# Side-chain changes in a minibinder against a spider SPOC domain protein

The target was a SPOC domain-containing protein from the spider family Nephilidae, possibly just one domain of it.

Target sequence: MACRHIEKYPTLWMGNLIVNGFTTMVKLIYVAGDISVAFDALPKIGEIPSIFFENDVKTKLIDDHIHKYKKSCVLTALPFGNTEEERQRHASTMFTGVIRYLKSIEATGATGVLLNDEECKVHLYLKSEGSTNILATLAPDWFHAFYDRLFLIVALYK

Starting binder, 71 residues: MEELRRRIIDFLRNAPILKENLSEQYQRFWELMSQFMEKLRKSGEMTPDTLRELASYQRQFEEKIEEAENQ

Folding the sequences together gives this model.
Amino acid sequence: MACRHIEKYPTLWMGNLIVNGFTTMVKLIYVAGDISVAFDALPKIGEIPSIFFENDVKTKLIDDHIHKYKKSCVLTALPFGNTEEERQRHASTMFTGVIRYLKSIEATGATGVLLNDEECKVHLYLKSEGSTNILATLAPDWFHAFYDRLFLIVALYK
Amino acid sequence: MEELRRRIIDFLRNAPILKENLSEQYQRFWELMSQFMEKLRKSGEMTPDTLRELASYQRQFEEKIEEAENQ
């Protein structure tokens, strides 16, 4: 049922998010903003399929960053696997590694570097009241379908 | 671009997607998706219609994966 309402939310990328040594394999789904930001900055096929998030962030104000930059793109990161067993393993790694780590240091997210476009800032956010309110505003159909799923938010700013 | 669309459609209709070959078929499909997205990027054809087209191919593939996993 919910899947029929997501025809405008394509997956743009699959690969690893790496936070403090914790690796989780995800797919990145476009939900809002200027998609050309993602097409320009995300690693291409044949490049290293990883995004490194080196610094934790304690800000809860994703909407401040969206309005601060000339262009932004909001993506969601869902666990990915070629089989259900692989997907469940990667979901477990997301929860017990990345999410648990960030929560243990009271961070709301992390920031990283995109080698294809050094002017592009990439932010990872945990689900929170603030970040989910923004998703519900920007992509209500996506939010209605996926609000209770395990996911992270990846925002690109330039 | 029409040749790539034809290849994607042929893959979705004809590729044998079975429980034992899901990893191979994911790799094949995502190579096609990456090629399609790169052509859209280079041509500047990132419109609401082409985004819906991209999502539609992905939805069709996911349905075949779900069918294969339930066999």
């Amino acid at each position: 049922m919910a899947c029929r309402h997501i025809e405008k939310y394509p997956t743009l990328w699959m690969g690893n998010l790496i936070v403090n040594g914790f690796t989780t394999m995800v797919k990145l789904i476009y939900v809002a903003g200027d998609i050309s930001v993602a097409f320009d900055a995300l690693p291409k096929i044949g490049e290293i399929p990883s995004i490194f998030f080196e610094n934790d962030v304690k800000t809860k104000l994703i909407d401040d960053h969206i309005h601060k930059y000339k262009k932004s793109c909001v993506l969601t990161a869902l666990p990915f696997g070629n089989t259900e067993e692989e997907r469940q393993r990667h979901a477990s790694t997301m929860f017990t590694g990345v999410i648990r780590y960030l929560k243990s240091i009271e961070a709301t997210g992390a920031t990283g570097v995109l080698l294809n476009d050094e002017e592009c800032k990439v932010h990872l956010y945990l689900k929170s009241e603030g970040s989910t309110n923004i998703l519900a505003t920007l992509a209500p159909d996506w939010f209605h379908a996926f609000y209770d799923r395990l996911f992270l938010i990846v925002a690109l700013y330039k | 671009m029409e040749e790539l669309r034809r290849r994607i459609i042929d893959f979705l209709r004809n590729a044998p997607i079975l429980k034992e070959n899901l990893s191979e078929q994911y790799q094949r499909f995502w190579e096609l998706m990456s090629q399609f997205m790169e052509k859209l990027r280079k041509s500047g054809e990132m419109t609401p219609d082409t985004l819906r087209e991209l999502a539609s191919y992905q939805r069709q593939f996911e349905e075949k994966i779900e069918e294969a996993e339930n066999q």

The site included nonpolar target residues P10, L12, M14, I35, F39 and I45, charged K27, D40 and K44, and a polar stretch at N82 to E84. The binder faced it with its second and third helices and the loop between them.

All structures and binding effects here were computed, not measured. Changes were always made in the binder, and each variant was compared with the reference, the best design up to then.

## L to R at position 22, S to F at position 23, E to R at position 69

With these changes, predicted affinity fell sharply. Binder L22 had grazed target N82 and T83, S23 had hydrogen bonded to target N82, and E69 to the backbone of target E84. Arginine might have suited the acidic E84, but phenylalanine cannot replace serine's hydrogen bond. No reliable complex emerged, leaving the cause open.

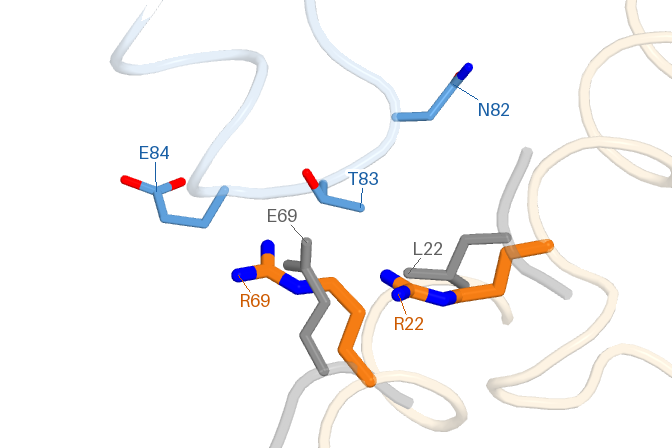
E to R at position 69 and L to R at position 22 near target N82, T83 and E84, with old side chains gray, new ones orange and target residues blue. Dashes in these pictures mark polar contacts in a single prediction; the discussion ignores those that don't recur across predictions.

## W to Y at position 30, S to T at position 34, E to L at position 38

This form was predicted to perform far worse than the reference. On helix 2, W30 had rested against target T11 and M14, S34 against target I45, and E38 had skimmed target K44. The smaller tyrosine ring may have covered less surface, though the variant could not be placed with confidence.

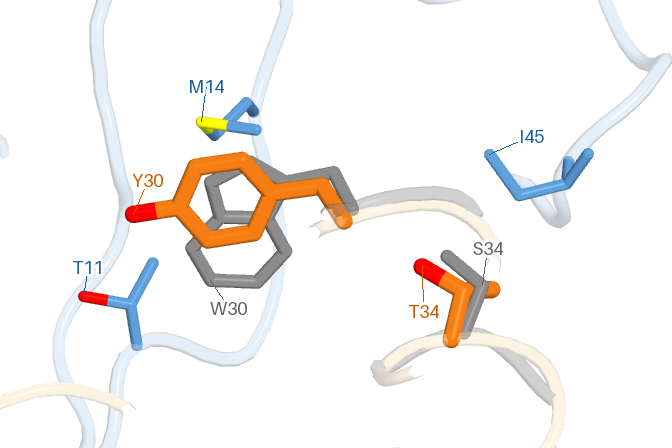
W to Y at position 30 and S to T at position 34, overlaid on the earlier pose, with target T11, M14 and I45.

## S to R at position 34, M to Y at position 37, E to N at position 38

The computed result was a large loss of binding. Binder M37 had lain against target L12 and F39, with S34 beside target I45. A rigid ring and a long charged side chain may have crowded this nonpolar patch, but there was no dependable structure to check.

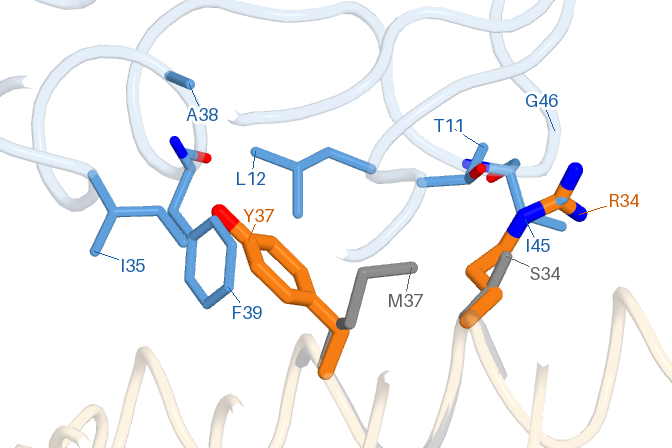
M to Y at position 37 and S to R at position 34, overlaid on the earlier pose, with target residues including L12, F39 and I45.

## M to K at position 37

Predicted recognition of the target deteriorated badly, and no convincing binding geometry remained. This single change was informative: lysine is flexible and roughly as long as methionine, so the likely problem was its charge against target L12 and F39.

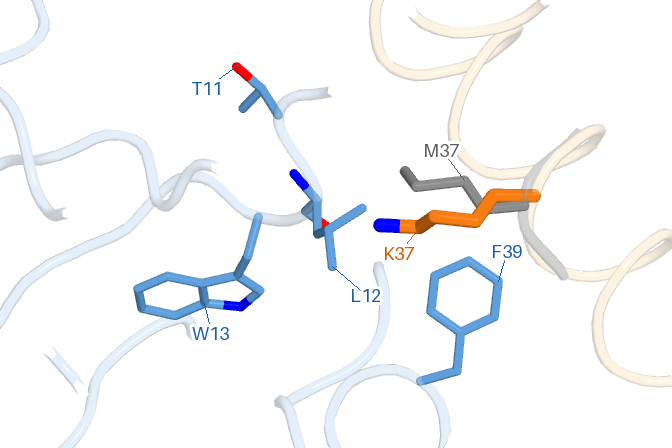
M to K at position 37, overlaid on the earlier pose, with target T11, L12, W13 and F39.

## S to T at position 56

With threonine introduced, predicted affinity fell. Binder S56 on helix 3 had no consistent partner, and T56 only brushed target E7. The contacts did not explain the loss, although threonine's branching generally suits helices poorly.

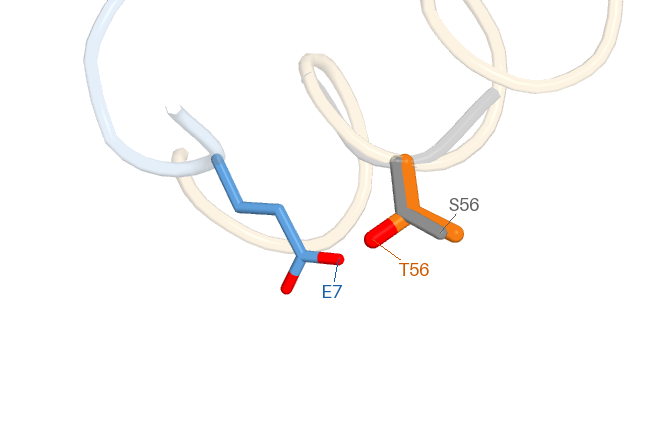
S to T at position 56 beside target E7.

## S to G at position 23, L to F at position 54, E to W at position 69

This variant performed far worse in the prediction. The changes removed the binder side chains that had hydrogen bonded to target N82 and E84, and enlarged L54, which had leaned on target P10. Glycine can also loosen a helix. With no trustworthy pose, these effects could not be separated.

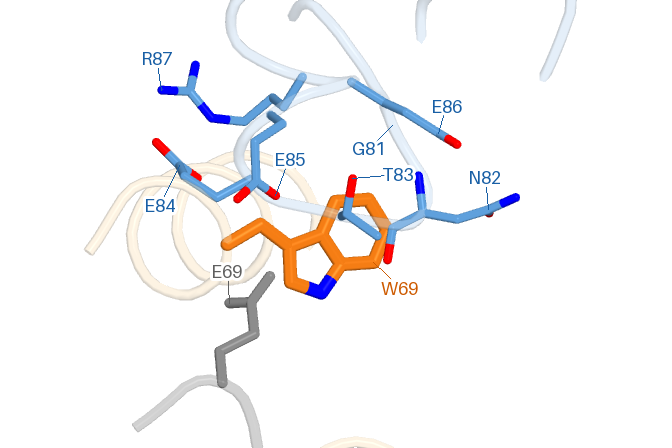
E to W at position 69, overlaid on the earlier pose, with target G81 through R87.

## M to A at position 37, L to F at position 54, A to F at position 55, E to D at position 69

Modelled binding showed a heavy loss, and the placement was uncertain. Alanine probably could not reach target L12 and F39 as M37 had. Two phenylalanines may also have been too bulky where binder L54 and A55 had met target P10.

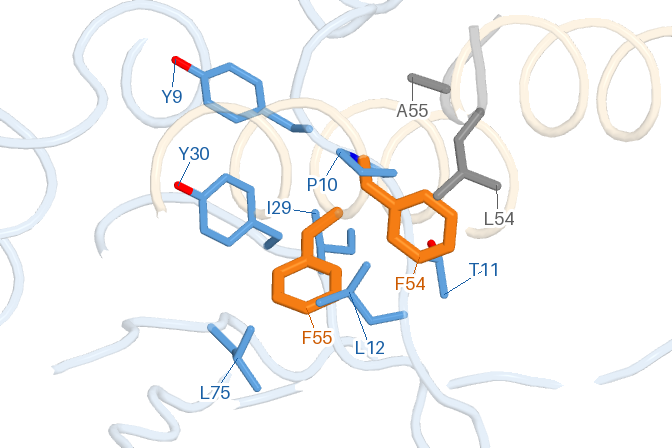
A to F at position 55 and L to F at position 54, overlaid on the earlier pose, with target residues including Y9, P10 and L12.

## L to H at position 22, L to Y at position 51, A to I at position 55

Recognition was predicted to deteriorate greatly. On helix 3, L51 had touched target I35, and A55 target E7 and P10. Larger side chains might have pushed that helix away, but the modelled complex was too uncertain to tell.

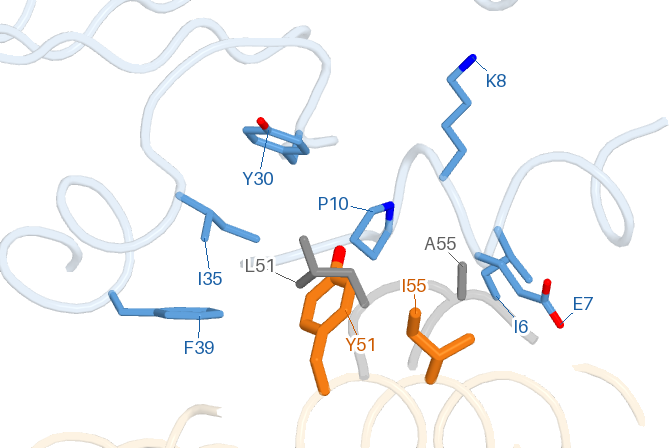
A to I at position 55 and L to Y at position 51, with target residues including E7, P10 and I35.

## R to Q at position 41, L to R at position 51, A to G at position 55, R to K at position 59

With these four changes, computed affinity dropped steeply and no credible pose was found. Glutamine could not keep binder R41's salt bridge to target D40, arginine put a charge where L51 had met target I35, and glycine removed the methyl facing target P10. Any of these could have contributed.

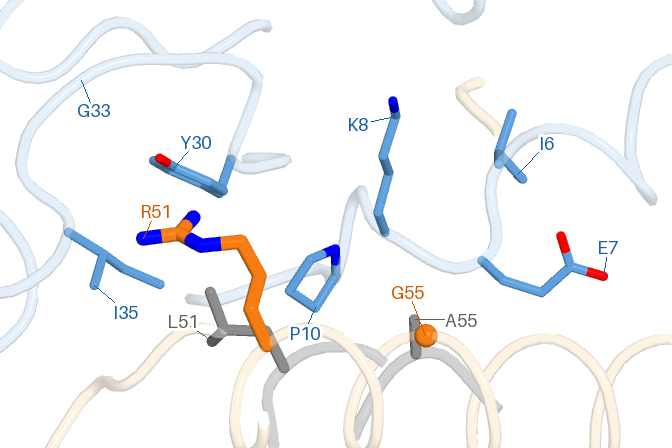
L to R at position 51 and A to G at position 55, overlaid on the earlier pose, with target residues including P10, Y30 and I35.

## R to Y at position 41

The tyrosine form was predicted to perform better and became the reference. Binder R41 had lain on target F39 and paired with D40, but also sat near the positive target K44. Y41 contacted target S36 and F39 and hydrogen bonded to D40. A neutral ring with a hydroxyl plausibly served both the nonpolar and acidic partners without repelling the lysine. Binder L51 also gained contact with target Y30, and A55 with target K8.

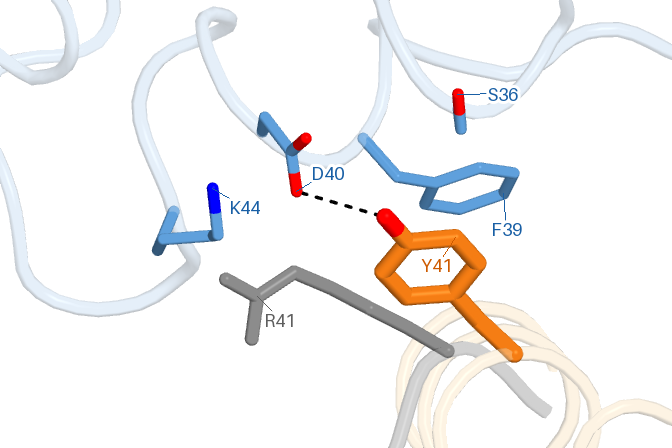
R to Y at position 41 with target S36, F39, D40 and K44.

## S to A at position 23, Y to N at position 26, I to M at position 65

The result was a predicted gain, and all three changes were carried forward. Binder A23 still touched target N82 but lacked serine's hydrogen bond. N26 supplied one to N82 instead, giving up tyrosine's contact with target F80. M65 only grazed N82, as isoleucine had, and binder W30 lost contact with target L12 and W13. Pairing two amides may have helped, though no change was tested alone.

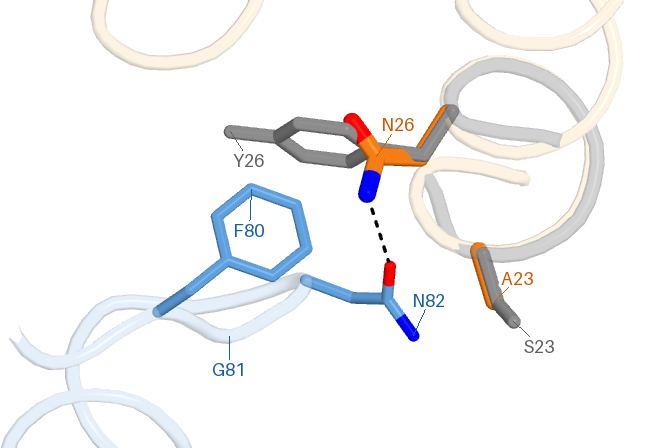
Y to N at position 26 and S to A at position 23 with target F80, G81 and N82.

## L to I at position 51, R to N at position 59, E to A at position 63, E to D at position 69

Predicted recognition improved, making this the new reference. Binder I51 kept target P10 and exchanged target Y30 for I35. Position 59 gave up a salt bridge to target E7, while the new asparagine hydrogen bonded to the backbone of target R4 and I6. Both N59 and the new A63 lay against R4. D69 retained the hydrogen bond to target E84's backbone. Shorter side chains may have let helix 3 settle closer, but the credit belonged to the set.

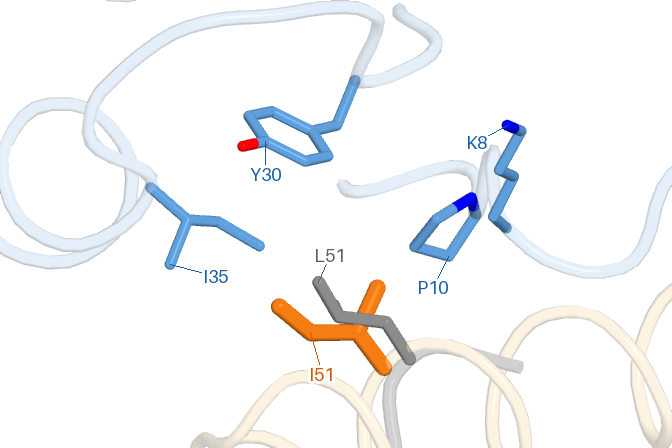
L to I at position 51 with target K8, P10, Y30 and I35.

## M to I at position 37, A to L at position 55, D to N at position 69

With these introduced, predicted affinity fell a long way. Binder I37 kept target F39 but lost L12, while L55 traded target E7 for Y9. N69 lost the backbone hydrogen bond to target E84, and binder E38 lost its salt bridge to target K44. The larger residue at 55 may have shifted the fit.

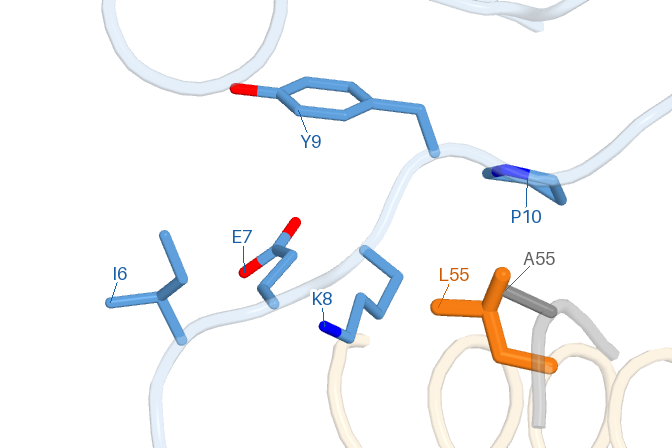
A to L at position 55 with target I6 through P10.

## L to H at position 22, Q to I at position 58, E to S at position 66, D to K at position 69

This form was predicted to fare much worse, with no well-defined pose. Binder Q58 had hydrogen bonded to the backbone of target T11, E66 had paired with target R4, and D69 had bonded to target E84's backbone. The replacements were poorly equipped for those roles, which may explain the loss.

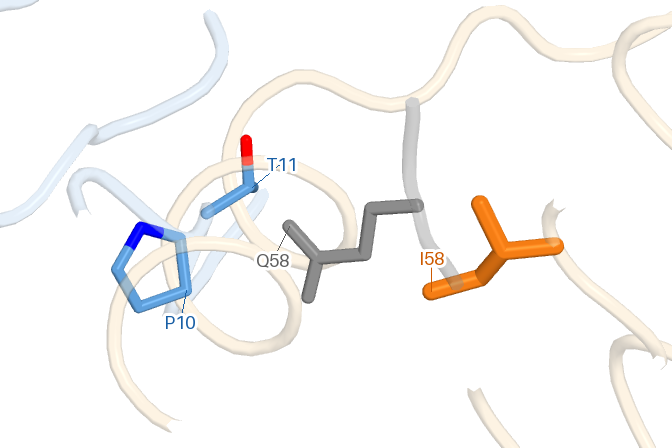
Q to I at position 58, overlaid on the earlier pose, with target P10 and T11.

## M to I at position 46

Computed binding was about level with the reference, which was retained. In the binder's loop, M46 had reached target I35 and F39, whereas I46 reached only F39. Binder S34 lost target I45 and Y41 lost target S36, but L54 gained target P10 and S56 hydrogen bonded to target E7. These shifts may have offset one another.

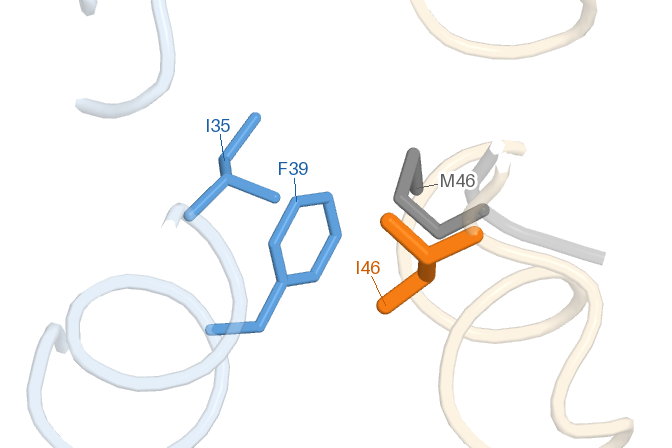
M to I at position 46 with target I35 and F39.

## L to R at position 22, M to L at position 37, E to K at position 38

Predicted recognition deteriorated markedly. Binder L37 held target L12 but lost F39, the reverse of isoleucine, suggesting that methionine's reach was needed to span both. K38 replaced the salt bridge to target K44 with a like charge, and R22 found no lasting partner.

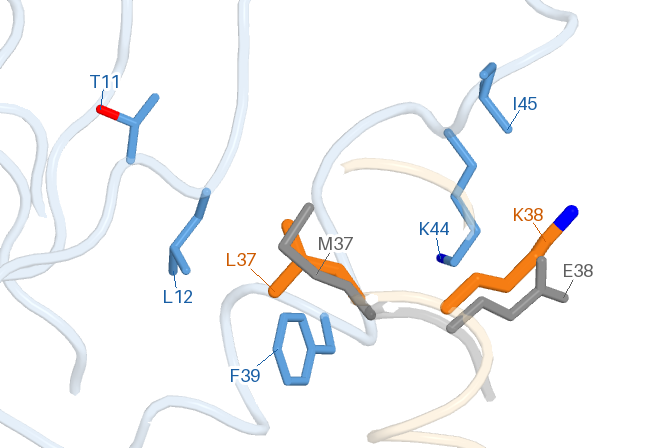
M to L at position 37 and E to K at position 38 with target residues including L12, F39 and K44.

## L to K at position 22, E to S at position 38, E to Q at position 62

With these changes, modelled affinity fell substantially. Binder E38 and E62 had formed salt bridges with target K44 and K27, and neither neutral replacement kept a stable contact. K22 only skimmed target N82, and binder D69 lost its hold on target T83 and E84. The missing charge pairs were a likely cause.

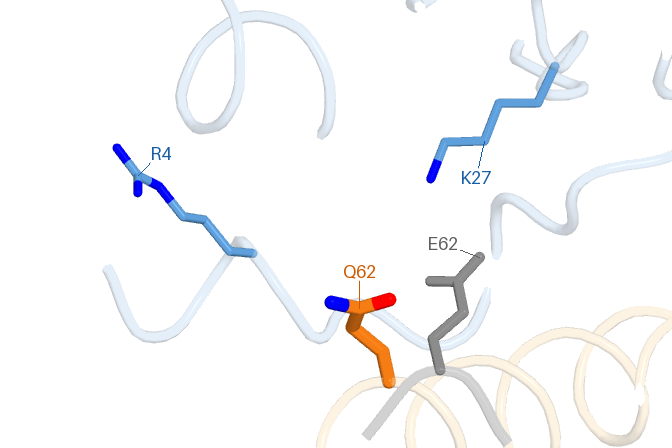
E to Q at position 62 with target R4 and K27.

## What this target wants from a binder

The best design carried A23, N26, Y41, I51, N59, A63, M65 and D69. It was predicted to bind far better than the start, with a confidently modelled interface.

Final sequence: MEELRRRIIDFLRNAPILKENLAEQNQRFWELMSQFMEKLYKSGEMTPDTIRELASYQNQFEAKMEEADNQ

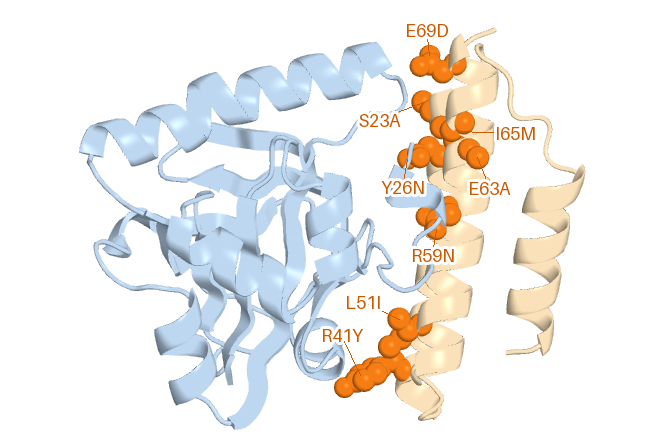
The final complex, with the target pale blue, the binder pale orange and side chains that differ from the start as orange spheres.

The predictions favored a nonpolar center: binder M37 spanning target L12 and F39, W30 over target T11, M14 and I45, and aliphatic residues at 46 and 51. Tyrosine at 41, serving target F39 and D40, was the only improvement isolated by a single change.

Around that center, the favored design had binder amides at 26, 58 and 59, hydrogen bonding to target N82 and the backbone of T11, R4 and I6. Binder acids at 38, 62 and 66 met target K44, K27 and R4, and another at 69 reached the backbone of target E84.

The predictions argued against lysine at binder position 37 and threonine at 56. More tentatively, since these changes came in groups, they also disfavored other replacements of M37, anything but alanine at 55, and removing the acids that held the edges of the site.